# Reviewing a nanobody interface on a Streptomyces cupin

A loop glutamate stood out on the target, a ChrR-like cupin domain-containing protein from Streptomyces: all three binding loops (CDRs) of the starting nanobody met it.

Target sequence: MLAGFEVSHVDQAPQQQVTDGIAVTMLREGDDNSALSAMLIEFAPGAVFGKEIHERQEILFVLEGEFHDGERVHPAGTLITAQEGSTHWPQSQTGCRLLVLYPHGATR

Starting nanobody: QVQLVETGGGLVQPGGSLRLSCTASGFTFSDSIMHWVRQAPGKGLEWLSGISKDGSEKFYADSVKGRFTISRDNAKNTLYLQMNSLQPDDTAVYFCAKGLSSIIVLVRGYWGQGTQVTVSS

Here is the predicted structure of the unmutated complex.
Amino acid sequence: MLAGFEVSHVDQAPQQQVTDGIAVTMLREGDDNSALSAMLIEFAPGAVFGKEIHERQEILFVLEGEFHDGERVHPAGTLITAQEGSTHWPQSQTGCRLLVLYPHGATR
Amino acid sequence: QVQLVETGGGLVQPGGSLRLSCTASGFTFSDSIMHWVRQAPGKGLEWLSGISKDGSEKFYADSVKGRFTISRDNAKNTLYLQMNSLQPDDTAVYFCAKGLSSIIVLVRGYWGQGTQVTVSS
């Protein structure tokens, strides 16, 4: 392992089912040295989550499938930056895999 | 240390009401989105409700919309859940929670120890 490098792989990272059709795999836990949290969020086809509000900035990249934010459908390759306090209705008819980053972590 | 302490649970008959309270310490309460989460016996976690930092926006799961009301008092570092029209299916341990979003709070939130609500005749 190179000095100063951290490595995580989705196949070995802990996964938790949030609700029917939505799972989270934690790739990096934020800490005192770096607040960045990173995770994979997966929606099964047809999955819908209720309205969501963001405590801190969230950066979302669509890795596979299509992500519906409640107004628009976003194909793979899309980067979304959601500001603190923003809301959406996340869902996916096709299913999708999302890289989700919280650059600043939780409020203190 | 983030500390959340839930109170106000108990035994209630179907159709009854309870008001839950959660006292927060160890973080800036007014800068945090807060949530209520429950776990029924033998079931997974269920997100119920969330509230914006200043209390102006409130969100509810469909299962409780119209019956439950979330509120907060930032001067008292306290979160509330008013529960009306309680039914046996509402029997669960209820947790006050702090987390980045409704999805993330279920996997990487800070929760209290919970307060038991039992709805039974």

That residue, the target's Glu55, lay near its Glu52 and Phe49. Numbering is sequential along each chain, and residues belong to the nanobody unless assigned to the target. Structures and outcomes were computed, not measured, with each substitution's effect inferred from how a model rated the interface.

## The hydrophobic strands and acidic loop

Step 1 made Lys53His + Lys98Trp + Val107Tyr. The lysines had formed salt bridges with the target's Glu84 and Glu55, respectively, and Val107 had rested on its Gln16 and Val24. Predicted binding was far weaker than for the starting design. No reliable pose emerged, possibly because both bridges were removed.

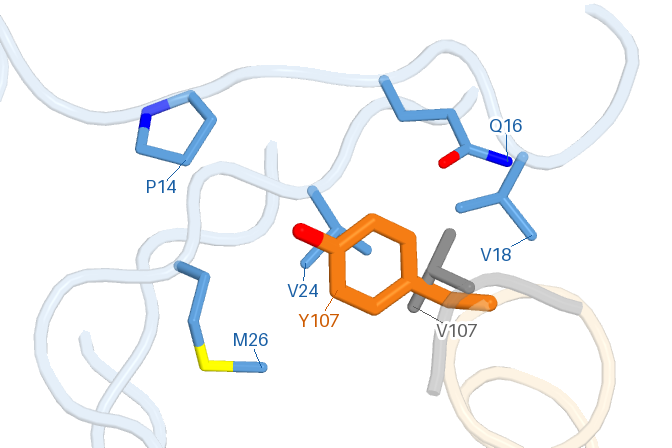
Val107Tyr near the target's Gln16 and Val24, with the old side chain gray, the new one orange and target residues blue. In every panel, a dashed line is a polar contact in that particular model; some don't hold up in repeat predictions, and the text doesn't count them.

Step 2 tried Phe27Tyr + Ile103Trp + Leu106Ile. Phe27 had grazed the target's Arg108, Ile103 had nestled against its Val18, Phe49 and Glu52, and Leu106 had met its Gln16 and Val18. The variant underperformed in silico and could not be placed reliably. Tryptophan may have been too large for the space.

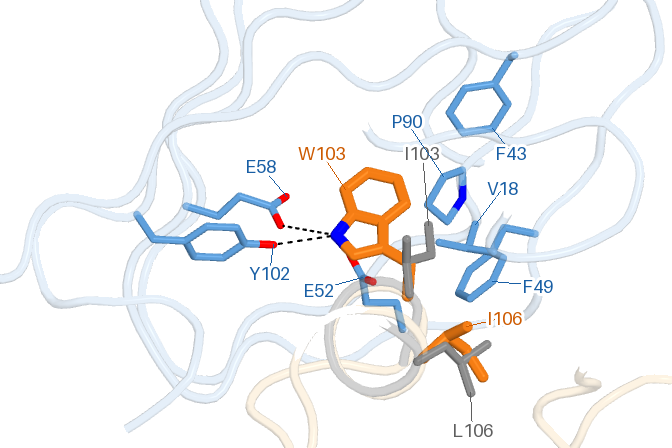
Ile103Trp + Leu106Ile beside the target's Val18, Phe49 and Glu52.

Step 3, Thr28Asp + Ser102Val, replaced a threonine hydrogen-bonded to the target's Arg108 backbone and a serine lying against its Phe49. The pair was predicted to diminish binding. The pose was uncertain, but branched valine could have crowded CDR3.

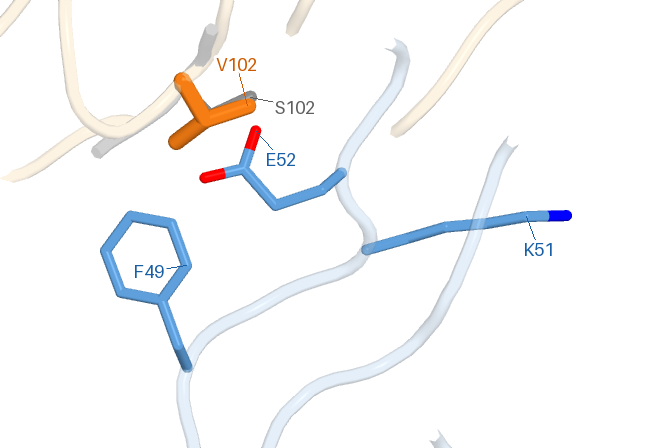
Ser102Val beside the target's Phe49, Lys51 and Glu52.

Step 4 combined Asp31Tyr + Leu100Arg + Ile103Thr. Asp31 had touched the target's Thr107, Leu100 its Glu55 backbone, Arg56, Tyr102 and Ala106, and Ile103 its Val18 and Phe49. These substitutions were predicted to destabilize the complex greatly. No clear pose remained, perhaps because two hydrophobic contacts turned polar.

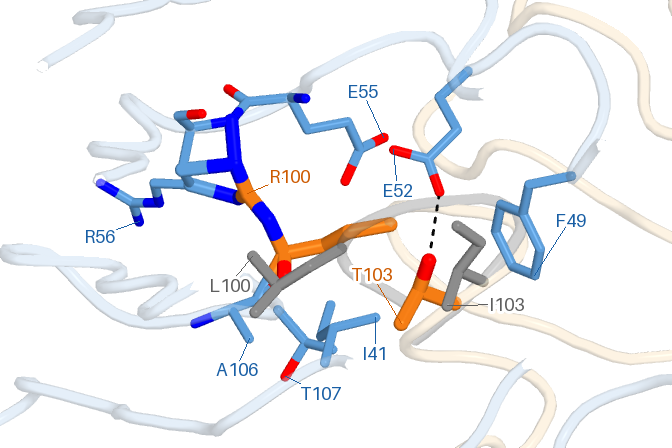
Leu100Arg + Ile103Thr with the target's Phe49, Glu55 and Arg56.

Step 5 introduced Ser32Thr + Ser101Arg + Val107Phe. The serines had hydrogen-bonded to the target's Thr107 and Glu52, respectively, while Val107 had touched its Gln16 and Val24. Predicted binding was much weaker, with no dependable pose. Arginine could complement glutamate's charge, but it or phenylalanine may have lacked room.

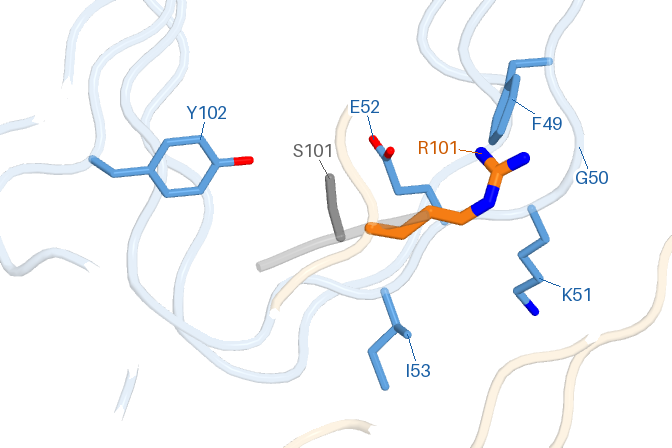
Ser101Arg, overlaid on the earlier pose, near the target's Glu52 and Ile53.

Step 6 made Ser32Thr + Glu57Lys + Ser102Gly. Ser32 had bonded to the target's Thr107, Glu57 had skimmed its Ile53 and Gly85, and Ser102 had leaned on its Phe49. The variant outperformed the start in silico and became the current lead. The Gly102 backbone hydrogen-bonded to the target's Glu52, and framework Trp47 reached its Phe49, while Thr32 and Lys57 made only glancing contact. Glycine's flexibility may have let CDR3 settle, though its effect was not isolated.

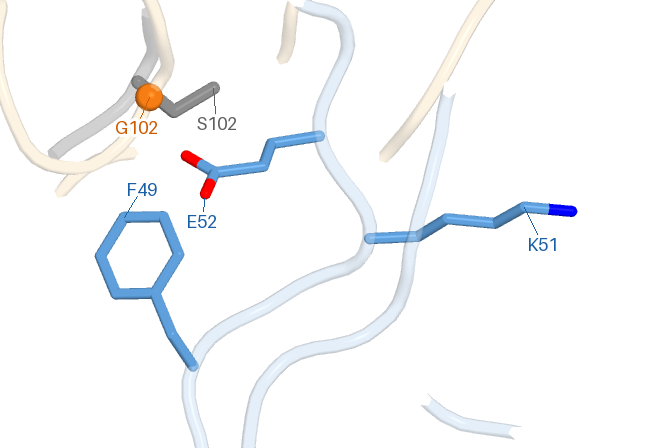
Ser102Gly beside the target's Phe49, Lys51 and Glu52.

## CDR1 and CDR3 around the target's Glu52 and Glu55

Step 7 applied Thr32Ile + Ile103Val to this lead. Thr32 had brushed the target's Glu55 and Thr107, and Ile103 had fitted against its Val18, Phe49 and Glu52. The pair was predicted to diminish binding sharply. No trustworthy pose resulted; shorter valine may have filled the hydrophobic site less well.

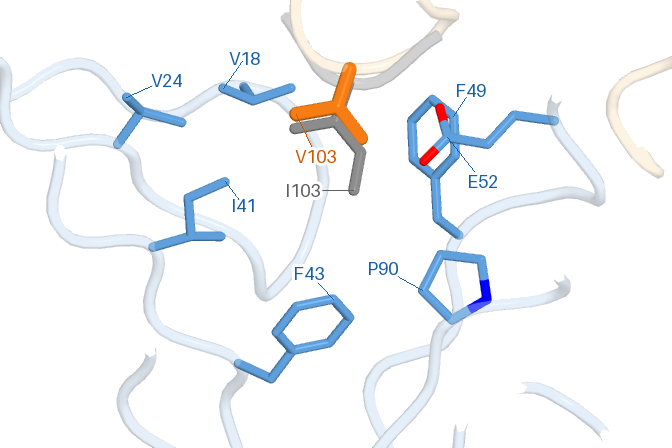
Ile103Val among the target's Val18, Phe43 and Phe49.

Step 8 tried Ile33Lys + Ser101Leu. Ile33 had lain against the target's Ile53 and Glu55, and Ser101 had bonded to its Glu52. The variant underperformed badly in silico, leaving its placement unresolved. Charge at a packing position and the lost hydroxyl were both plausible causes.

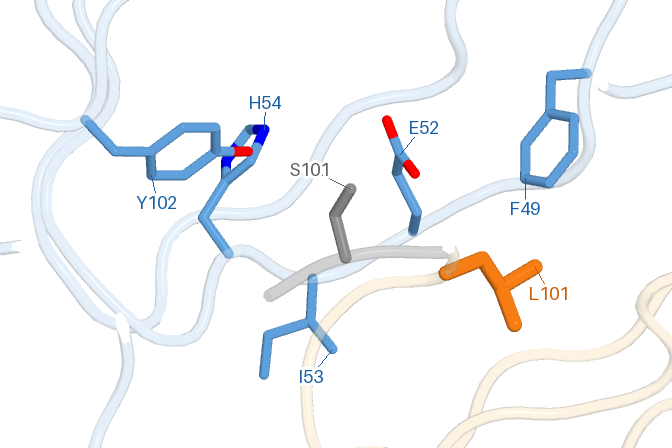
Ser101Leu, overlaid on the earlier pose, near the target's Glu52 and His54.

Step 9, Ile33Arg + Val107His, changed the same isoleucine and the valine touching the target's Gln16 and Val24. Predicted binding was far weaker, without a settled pose. Despite the nearby acidic residues, position 33 may have needed nonpolar packing more than positive charge.

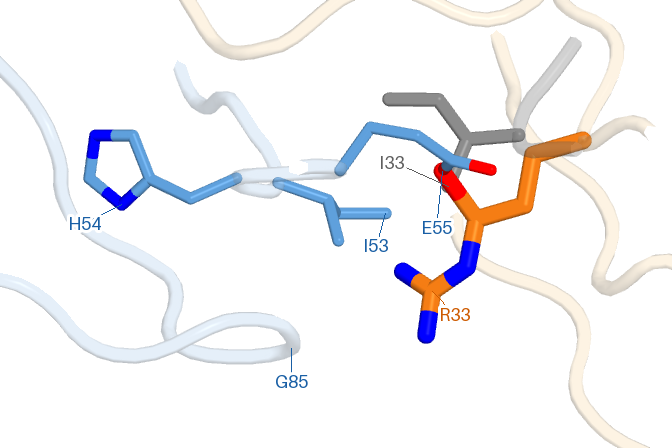
Ile33Arg near the target's Ile53, His54 and Glu55.

Step 10 made Thr28Asp + Thr32His. Thr28 had only grazed the target's Arg108, and Thr32 its Glu55 and Thr107. Predicted binding was essentially unchanged, so the current lead stayed. His32 hydrogen-bonded to the target's Glu55 and Arg108 backbone, while Asp28 had no steady partner. The added contacts did not explain the flat result.

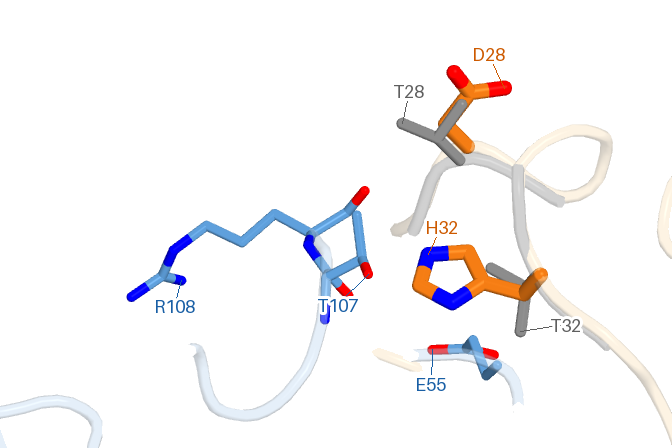
Thr28Asp + Thr32His with the target's Glu55, Thr107 and Arg108.

## CDR3 and the target's methionine patch

Step 11 paired Gly102Met + Arg108Leu. Gly102 had bonded to the target's Glu52, while the nanobody's Arg108 had lain on the target's Met26 and formed a salt bridge with its Glu29. The pair was predicted to destabilize the complex severely. With no reliable pose, bulk at position 102 and the missing bridge both remained suspects.

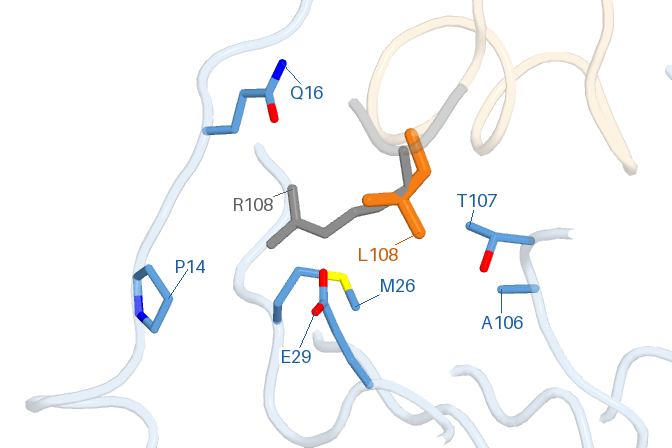
Arg108Leu near the target's Met26 and Glu29.

Step 12 combined Thr32Ser + Ile33Val + Arg108Met. Thr32 had skimmed the target's Glu55 and Thr107, Ile33 had met its Ile53 and Glu55, and Arg108 its Met26 and Glu29. The set was predicted to boost binding and became the current lead. Ser32 regained its bond to the target's Thr107, Val33 kept isoleucine's partners, and Met108 retained only the target's Met26. In CDR2, Ser52, Lys53 and Lys57 gained contacts with the target's Ile53, Glu55 and Gly85 backbone, respectively. Smaller valine perhaps let that loop approach, offsetting the lost bridge.

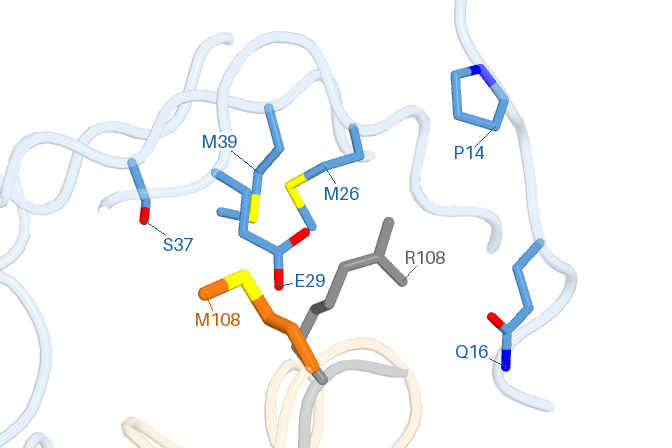
Arg108Met near the target's Met26, Glu29 and Met39.

Step 13 introduced Ser32Gly + Gly99Leu + Gly102Ile. Ser32 had bonded to the target's Thr107, Gly99 had brushed its Glu55, and Gly102 had bonded to its Glu52. Predicted binding was much weaker, and the pose indeterminate. Replacing two glycines with bulky residues could have distorted CDR3.

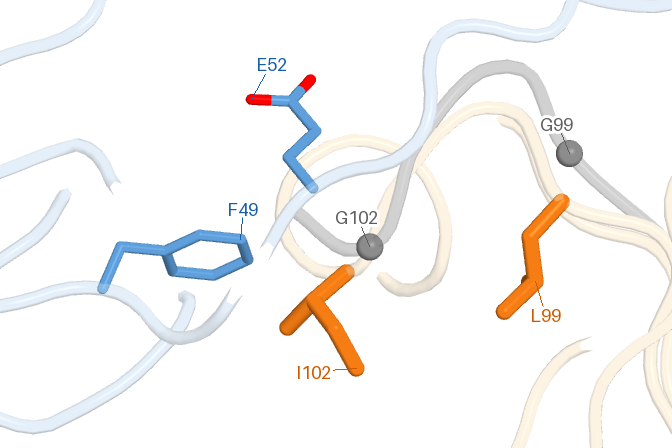
Gly99Leu + Gly102Ile with the target's Phe49 and Glu52.

Step 14 made Ile104Met + Met108Arg. Ile104 had rested on the target's Met39 and Tyr102, and Met108 on its Met26. This variant outperformed the current lead in silico and replaced it. Met104 kept the same partners, Arg108 recovered the bridge to the target's Glu29, and Val107 exchanged the target's Gln16 for its Met26. The restored charge pair probably helped, although flexible methionine may also have fitted better.

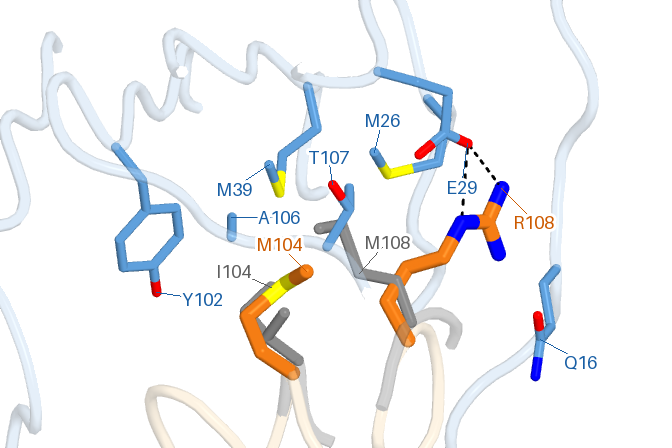
Ile104Met + Met108Arg with the target's Glu29, Met39 and Tyr102.

## The CDR1 and CDR2 flank and the CDR3 core

Step 15 tried Lys53Tyr + Gly102Ser + Arg108Asn. Lys53 and Arg108 had bridged to the target's Glu84 and Glu29, and Gly102 had bonded to its Glu52. The set was predicted to diminish binding greatly. Tyr53 and Asn108 scarcely reached the target, whereas Ser102 touched its Phe49 and Glu52 and bonded to its Lys51 backbone. Losing both bridges was the likeliest cause.

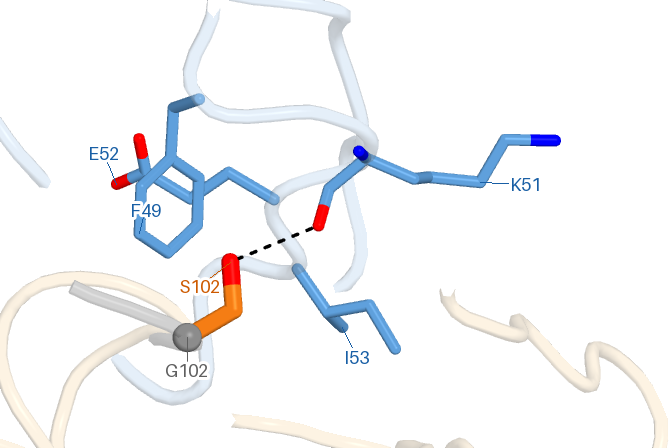
Gly102Ser beside the target's Phe49, Lys51 and Glu52.

Step 16, Asp31Ile + Ile103Val, replaced an aspartate near the target's like-charged Glu84 and the isoleucine against its Val18, Phe49 and Glu52. The variant underperformed heavily in silico. Ile31 met the target's Arg108 and Val103 kept isoleucine's partners, but Lys53 lost its bond to the target's Glu55 backbone. Looser packing by valine would fit step 7, though the contacts hardly explained so large a drop.

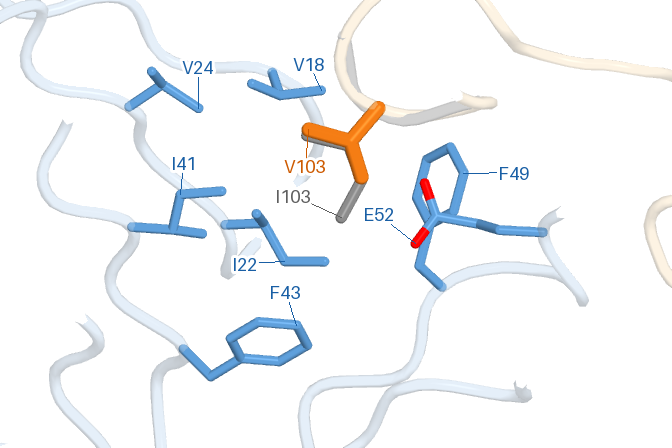
Ile103Val among the target's Val18, Ile41 and Phe49.

Step 17 combined Val33Glu + Phe59Ile + Gly109Trp. Val33 had touched the target's Ile53 and Glu55, Phe59 had covered its Lys51, Ile53 and Thr87, and Gly109 had lacked a steady partner. Predicted binding was far weaker, with no credible pose. Repulsion between Glu33 and the target's Glu55 may have contributed.

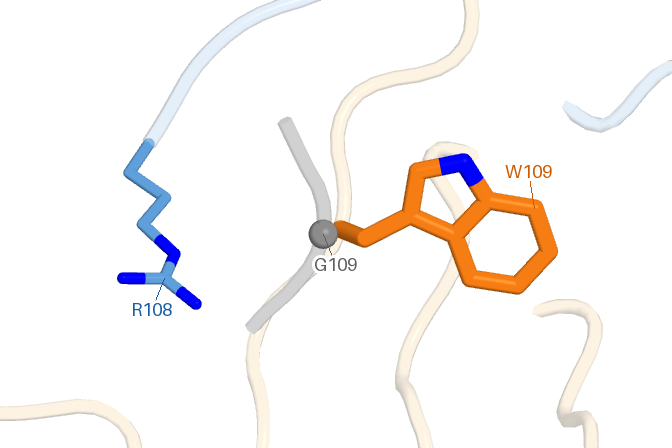
Gly109Trp, overlaid on the earlier pose, near the target's Arg108.

Step 18 made Phe59Leu + Ser101Gly + Gly109Ala, changing the same phenylalanine and glycine plus the serine bonded to the target's Glu52. The set was predicted to destabilize the complex greatly. Leu59 kept phenylalanine's partners, Gly101 lost the hydrogen bond, and Ala109 made no lasting contact. The pose shifted: Trp47 and Tyr60 reached the target's Lys51, while Lys53 and Lys98 lost their bonds to its Glu55. The serine hydroxyl may have helped hold the interface in register.

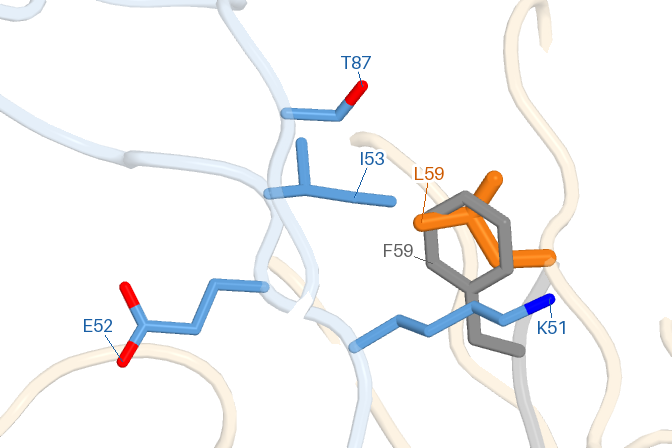
Phe59Leu against the target's Lys51, Ile53 and Thr87.

## The whole interface

The best design came from step 14 and carried Ile33Val + Glu57Lys + Ser102Gly + Ile104Met. Its modelled interface was well defined, and its predicted binding was far stronger than the start's.

Final nanobody: QVQLVETGGGLVQPGGSLRLSCTASGFTFSDSVMHWVRQAPGKGLEWLSGISKDGSKKFYADSVKGRFTISRDNAKNTLYLQMNSLQPDDTAVYFCAKGLSGIMVLVRGYWGQGTQVTVSS

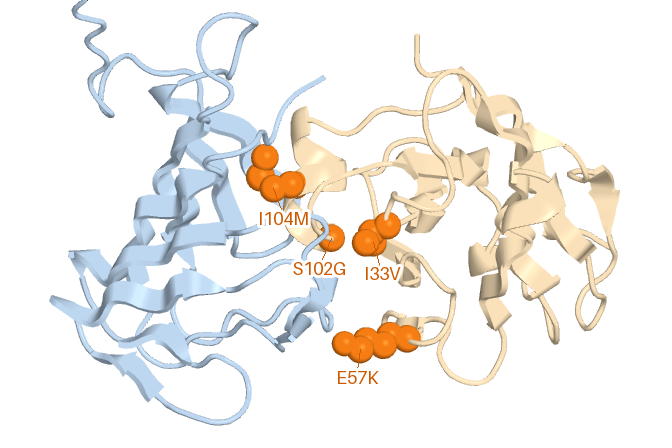
The final complex, with the target pale blue, the nanobody pale orange and side chains differing from the start as orange spheres.

Because substitutions always came in groups, preferences at single positions remained inferences. The predictions favored positive side chains facing the target's glutamates: Lys53 toward its Glu84, Lys98 toward its Glu55 and Arg108 toward its Glu29. Beside the target's Glu52, they favored a small hydrogen-bonding Ser101 followed by Gly102.

Nonpolar packing carried much of the rest, with Val33 and Phe59 on the target's Ile53, Leu100 and Met104 on its Tyr102, Ile103 and Leu106 on its Val18 and Phe49, and Val107 on its Val24 and Met26. The predictions disfavored combinations that put charge at nanobody position 33, bulk at 101 or 102, or rings at 107, and those that replaced Ile103 or removed the Ser101 hydroxyl.